# Editing a minibinder against UPF0102 protein BC643_2706

Target, BC643_2706 from Bacteroidota (possibly one domain): MPKQKEIGDKGEEIAVQYLKKLGYQILETNWRFHHYEIDIIARDGDELVIVEVKARTGTAFEHPSEAIGPRKIRFLVEATEAYIFKTNSRSDTRFDVITIIFLGEKYELEHFKDAFYPTA

Starting minibinder, 70 residues: SVEDLFQQAKEIILKHDEPNPVFFKVRRALYEAKAETGDKEIIEDFKKRAEELLKKKKFDPGFIEAVLSV

Co-folded model of the target and the binder:
């Protein structure tokens, strides 16, 4: 099995438990619309929260907190809009990023609220 | 009515400084307006009036284009 997939899956699992501890309600994981996928859809009080999880091992040259590219943002926004229509949500929507760096048996997690918004 | 939907979009644009509520809620009003009328001139007027408000609120031009690309 590819190590990258294993790290991504573990990172998403850690992110879900982190959000639960904060009192978020987990609505969906790996929610798909066409060829798009949202890692986590959650509720934080009255807000609908779309979470992108970025996981890496060690001290990779490129930090996982780097900005999400315009194409990925467009895909996430399109999938989010589909979810909002499907569920008839009237909530305000927020896009968060959770970064996880595995350091052997330990990890460091950072949570960036309102990390990005729709652009052209 | 389409005019009621525009007044809702106007209220959203004027109330919010944050992009996310504006993007999703204004686009929803515009989708609903398109479902109520087949008149393309009415929809283009909706978009033009919304665009003027978004510009007055100094939203980024790329963001404005994304909002109105319905």
């Amino acid at each position: 099995m590819p190590k990258q997939k294993e790290i991504g899956d573990k990172g998403e699992e850690i992110a879900v438990q982190y959000l639960k501890k904060l009192g978020y309600q987990i609505l969906e994981t790996n929610w798909r619309f066409h060829h798009y996928e949202i890692d986590i859809i959650a509720r934080d009080g009255d807000e609908l929260v779309i979470v992108e999880v970025k996981a890496r091992t060690g001290t990779a040259f490129e930090h996982p907190s780097e900005a999400i590219g315009p194409r990925k943002i467009r895909f996430l926004v399109e999938a989010t809009e589909a979810y909002i229509f499907k569920t008839n949500s009237r909530s305000d929507t927020r896009f968060d990023v959770i970064t996880i760096i595995f350091l052997g048996e330990k990890y460091e997690l950072e949570h960036f609220k309102d990390a990005f918004y729709p652009t052209a | 009515s389409v005019e009621d939907l525009f007044q809702q979009a106007k209220e959203i644009i004027l109330k919010h400084d944050e992009p996310n509520p504006v993007f999703f809620k204004v686009r929803r009003a515009l989708y609903e307006a398109k479902a109520e009328t087949g008149d393309k001139e009415i929809i283009e007027d909706f978009k033009k009036r919304a665009e003027e408000l978004l510009k007055k609120k100094k939203f980024d031009p790329g963001f404005i284009e994304a909002v109105l690309s319905v």

The target site comprised a helix face (V77, T80, E81, I84, F85), strand residues T93 and F95, and loops around N88–D92 and D114–A120. The binder met it mainly through helix 2. All structures and effects described here were computed, and none was confirmed by experiment. Each mutant was compared with the baseline, the best design up to that point. Edits always refer to the binder.

## R27L

R27, in helix 2, formed a salt bridge with target E81. With leucine there, predicted affinity decreased sharply. No reliable pose emerged, plausibly because a hydrocarbon side chain cannot pair with a carboxylate.

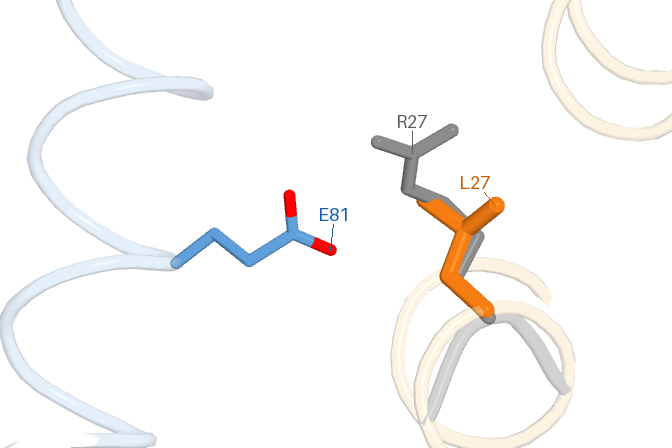
R27L laid onto the baseline pose near target E81, with the old side chain gray, the new one orange and target residues blue. Each close-up shows one of several predicted models, with close polar atoms joined by dashes; only those that persist from model to model count as bonds in the text.

## R27K

Lysine kept the positive charge that R27 presented to target E81. This edit was expected to reduce affinity greatly, and the binder's placement became uncertain. Charge alone therefore seemed insufficient: arginine's reach and forked hydrogen-bonding group probably mattered too.

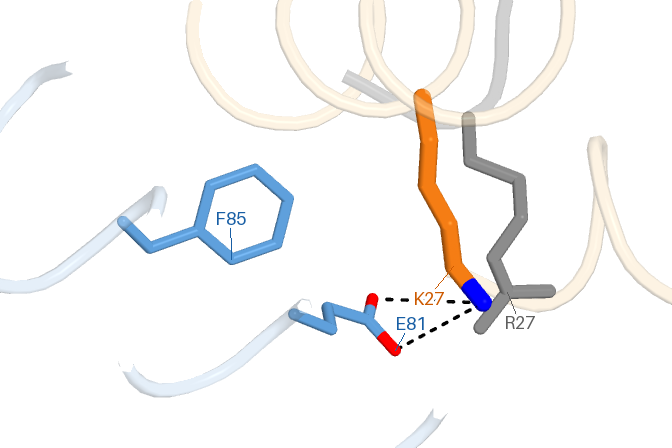
R27K beside target E81 and F85.

## E32Y

E32, in helix 2, only grazed target R90. Tyrosine was predicted to boost binding and entered the baseline. Y32 rested against target F85, while binder D60 and F63 gained hydrogen bonds to target T119 and binder R28 lost its packing against target R90. Aromatic contact may have helped, as may the distant bonds.

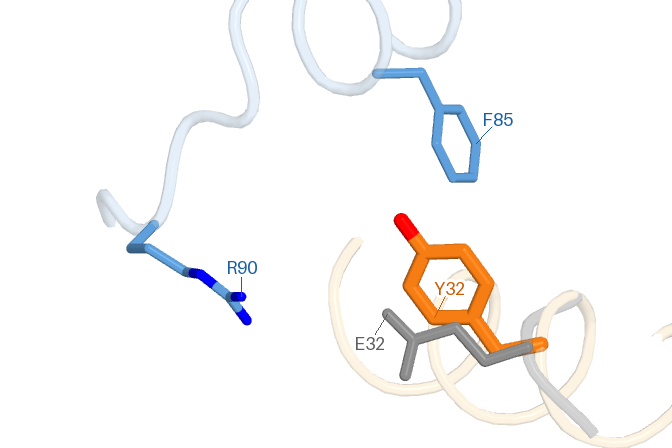
E32Y with target F85 and R90.

## F63I

F63, in helix 4, lay against target Y117 and made a backbone hydrogen bond to T119. Predicted affinity decreased with isoleucine. Contact with Y117 survived, but the bonds from binder positions 60 and 63 to T119 disappeared, suggesting that the ring helped align this region with the target loop.

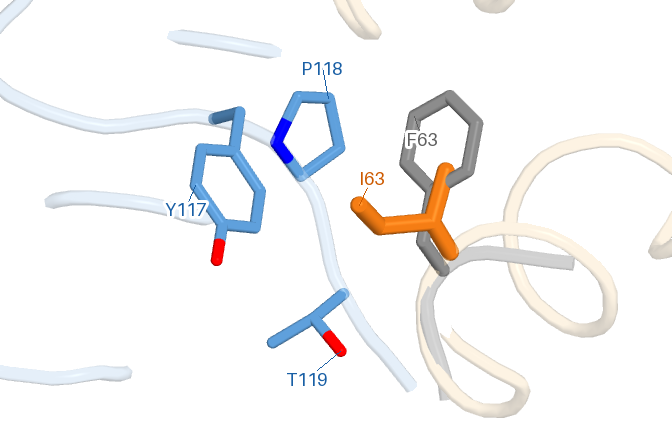
F63I with target Y117, P118 and T119.

## K25N

K25, in helix 2, formed a salt bridge with target D92 and a hydrogen bond to the R90 backbone. Asparagine was predicted to diminish binding severely, leaving no dependable pose. A short, neutral amide probably could not replace either interaction.

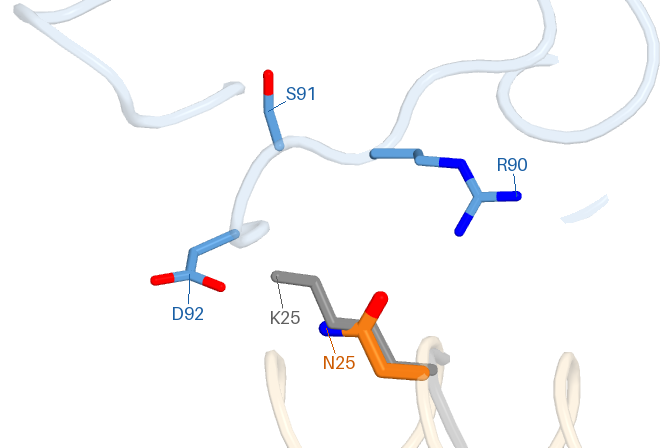
K25N with target R90, S91 and D92.

## E18G/P21R/R27G

Binder loop residue E18 sat near the like-charged target D114, P21 in helix 2 touched target D92, and R27 paired with target E81. Predicted affinity decreased steeply for the triple mutant, which could not be placed reliably. Losing R27 could explain this, given the earlier substitutions, but the edits were not separated.

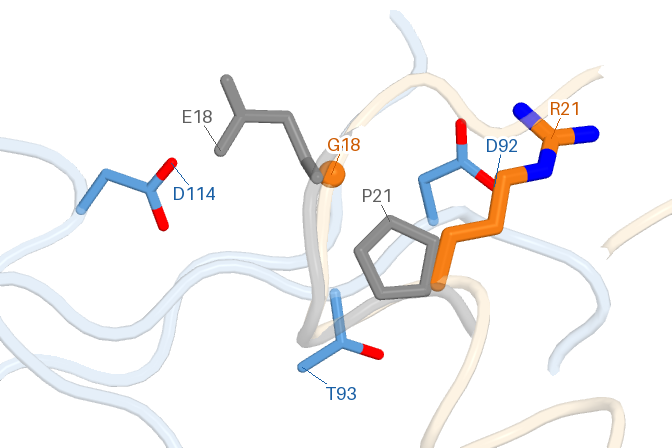
P21R and E18G laid onto the baseline pose, with target D92, T93 and D114.

## A66Y

A66, in helix 4, touched target T119. Tyrosine left predicted affinity essentially unchanged, so alanine stayed. The ring also reached target V77, P118 and A120, but binder N20, D60 and G62 lost hydrogen bonds to the target. These gains and losses may have cancelled.

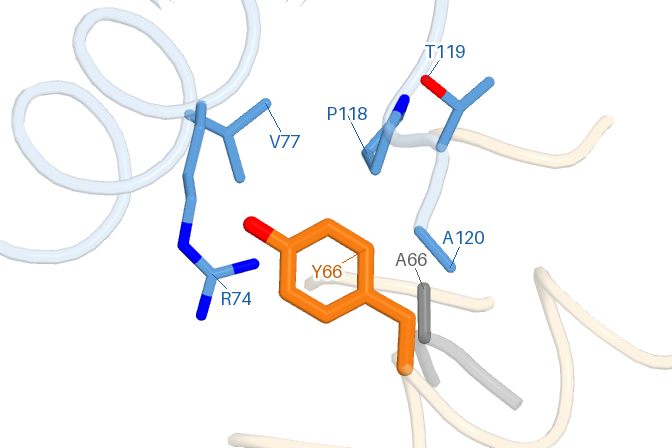
A66Y with target V77, P118, T119 and A120.

## H16K

H16, in a binder loop, made only glancing contact with target D92. Lysine was expected to enhance affinity greatly and was carried forward. K16 formed a salt bridge with D92, probably because it is longer and more consistently charged than histidine. The aspartate now had a partner besides binder K25.

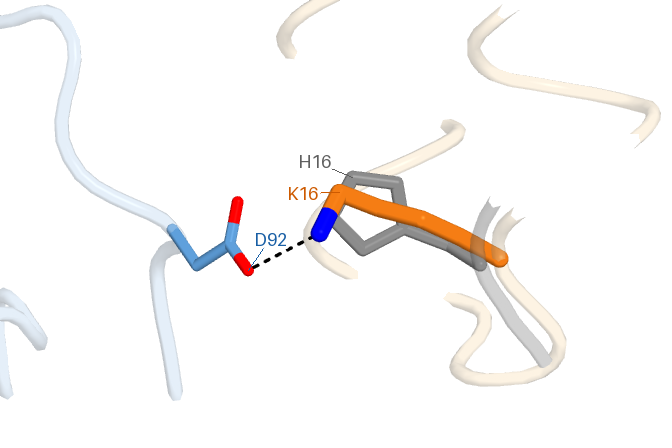
H16K beside target D92.

## E18K/F23Y/Y32E

E18 now had no persistent target contact, F23 in helix 2 packed against target V77 and P118, and Y32 touched target F85. Predicted affinity increased, and this mutant became the baseline, undoing E32Y.

K18 brushed target D114, Y23 kept the phenylalanine's partners, and E32 again grazed target R90. Binder D60 lost its bond to target T119. A positive charge near D114 may have helped, but the contacts offered no clear explanation, and no single edit could be credited.

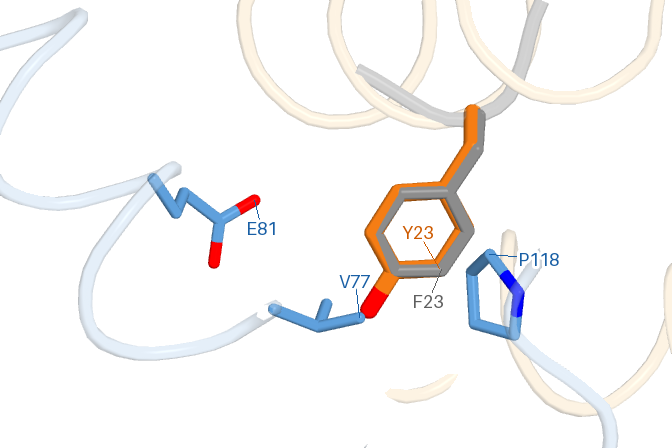
F23Y with target V77, E81 and P118.

## K16H/R27H/R28D

K16 and R27 paired with target D92 and E81, respectively. R28, in helix 2, packed against target F85, N88 and R90 and hydrogen-bonded to N88 and the S89 backbone. Together, the edits were predicted to diminish binding drastically, and no trustworthy pose remained. Removing both salt bridges along with the R28 network was a likely cause, though each edit's share was unknown.

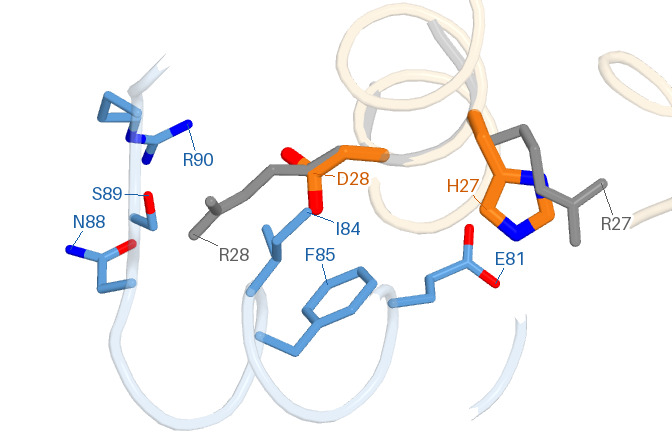
R28D and R27H laid onto the baseline pose, with target E81, F85, N88, S89 and R90.

## R28Y

Here R28 alone, with its bonds to target N88 and S89, was replaced. A large decrease in predicted affinity followed. The binder shifted, Y28 found no lasting partner, and binder Y31 lost its hydrogen bond to target E81. A rigid ring apparently could not reproduce arginine's hold on the loop.

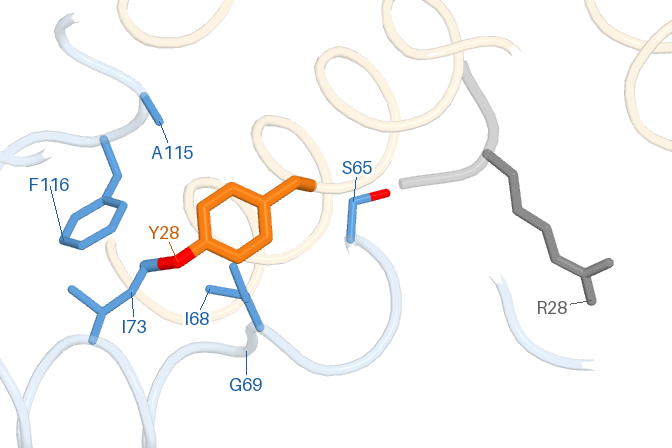
R28Y, with the baseline binder laid onto the mutant's pose, near target S65, I68, G69, I73, A115 and F116.

## R27L with K16, K18 and Y23 present

R27 still paired with target E81 when leucine was tried in the updated baseline. Once more, the edit was expected to reduce affinity sharply, and the pose was uncertain. The gains elsewhere apparently could not compensate for this salt bridge.

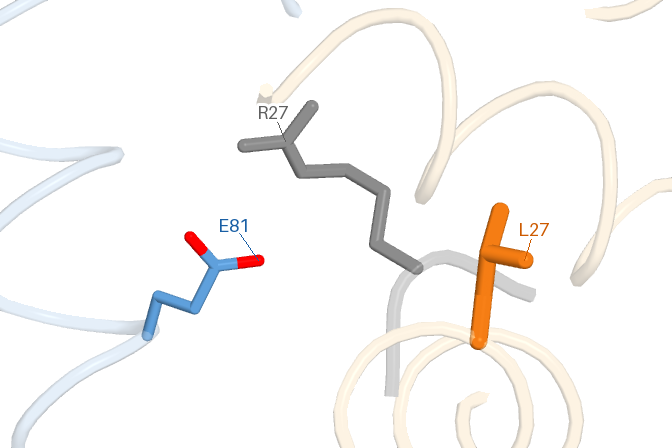
R27L laid onto the baseline pose beside target E81.

## R28E

R28 lay close to the like-charged target R90 while bonding to N88 and S89, and glutamate reversed its charge. Predicted affinity decreased greatly, with no credible pose. Any attraction to R90 seemed to count for less than arginine's packing and hydrogen-bond donors.

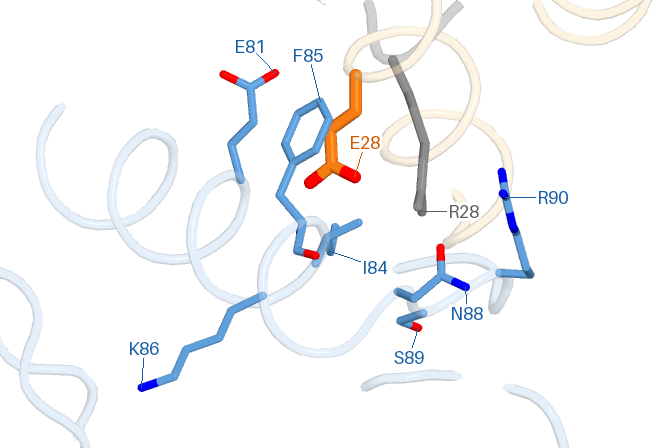
R28E laid onto the baseline pose, with target F85, N88, S89 and R90.

## K25P

K25 linked helix 2 to target D92 and the R90 backbone. Proline was predicted to diminish binding heavily, and the complex could not be modelled with confidence. As with asparagine, losing the long, charged side chain probably mattered, and proline may also have distorted the helix.

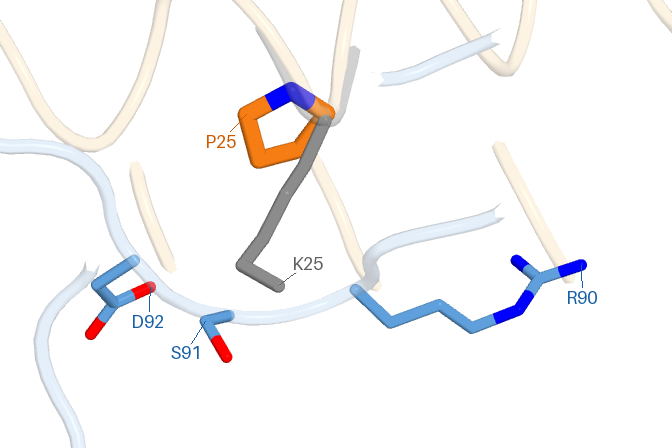
K25P with target R90, S91 and D92.

## N20M

N20, early in helix 2, touched target F95 and Y117 and hydrogen-bonded to the F116 backbone. Methionine was expected to reduce affinity. It added contact with target P118 but lost the hydrogen bond, amid small packing changes elsewhere. Extra nonpolar contact seemed a poor substitute for that bond.

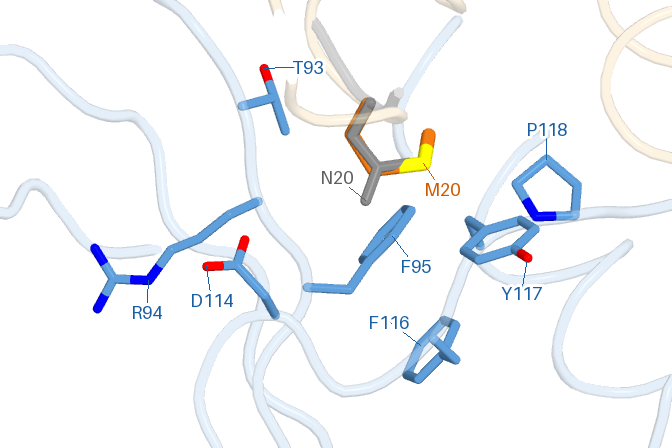
N20M with target F95, F116, Y117 and P118.

## Y31R

Y31, in helix 2, hydrogen-bonded to target E81 and packed against E81 and F85. Predicted affinity held about steady with arginine, and the baseline kept tyrosine. R31 formed a salt bridge with E81, perhaps offsetting the lost aromatic packing.

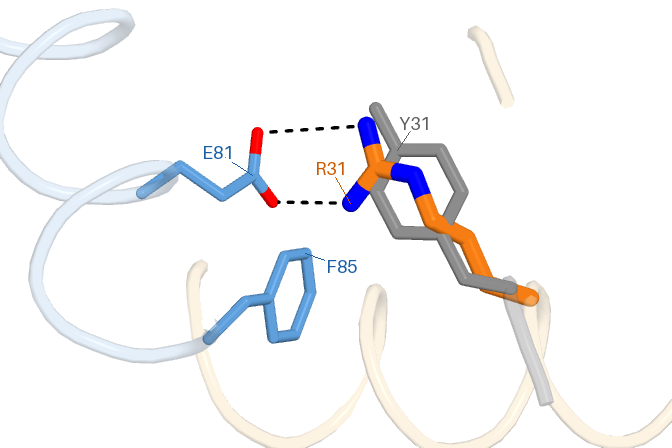
Y31R with target E81 and F85.

## N20Q/K25Y/E65G

N20 bonded to the target F116 backbone, K25 paired with target D92, and E65 in helix 4 touched target A120. This combination brought a steep decrease in predicted affinity.

Q20 bonded instead to target D114, Y25 bonded to the target S91 backbone, and G65 made no stable contact. Binder K18 gained a salt bridge with target E47, while binder Y31 and G62 lost their hydrogen bonds. Losing the K25 salt bridge would fit the other results at that position, but any of the edits could have contributed.

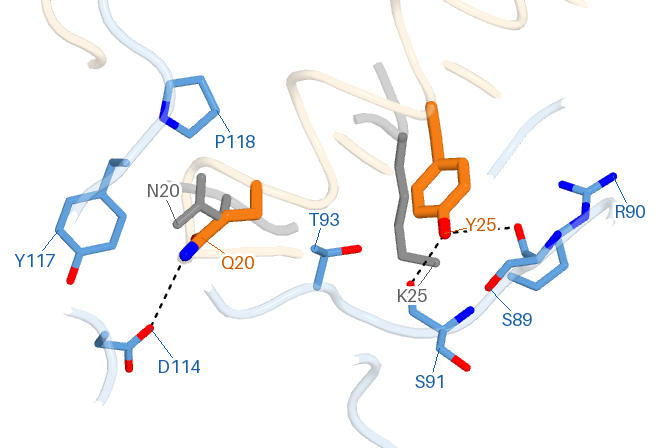
N20Q and K25Y with target R90, S91, T93, D114 and Y117.

## P21K

P21 rested against target D92. Lysine was predicted to diminish binding substantially. K21 formed its own salt bridge with D92, but binder K16 lost its bridge and K25 its packing there. The added lysine probably competed for an already occupied carboxylate, and proline may also have steadied the start of helix 2.

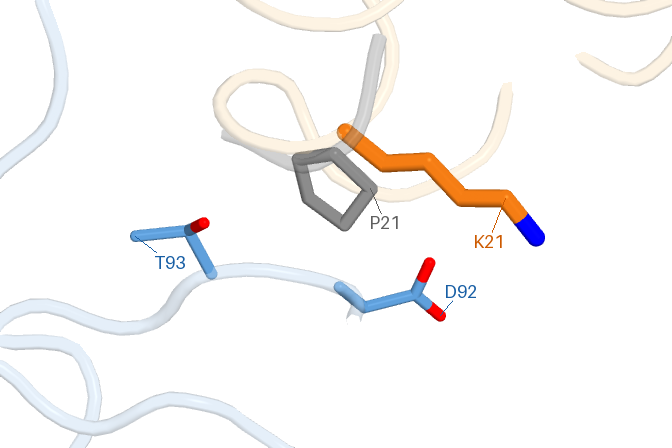
P21K with target D92 and T93.

## The final design

The best design came from the E18K/F23Y/Y32E mutant and differed from the start by H16K/E18K/F23Y. Its predicted affinity was far higher than the starting design's, and its interface was modelled with confidence.

Final sequence: SVEDLFQQAKEIILKKDKPNPVYFKVRRALYEAKAETGDKEIIEDFKKRAEELLKKKKFDPGFIEAVLSV

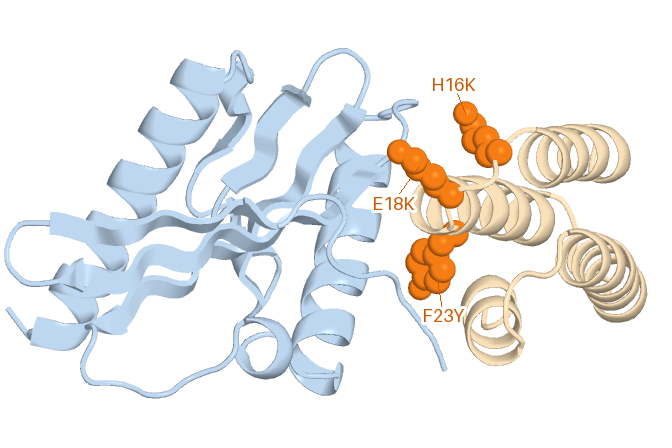
The final complex, with the target pale blue, the binder pale orange and side chains that differ from the start as orange spheres.

## What the target wants from a binder

The predictions favored an aromatic center flanked by precisely placed positive charges. Binder F24, never edited, lay against target V77, T80, E81, I84, T93 and F95, and an aromatic residue at position 23 covered target V77 and P118. Around these, the preferred side chains were arginine at 27 for target E81, arginine at 28 for the target N88–R90 loop, and lysines at 16 and 25 for target D92. Asparagine at 20 and phenylalanine at 63 suited the target's F116–T119 stretch, while positions 31 and 66 tolerated the substitutions tried.

The predictions argued against replacing binder K25, R27 or R28, even by lysine at 27, and against crowding target D92 with another lysine at 21. They gave no advantage to added contacts at 20, 21 or 66 that displaced existing hydrogen bonds or salt bridges.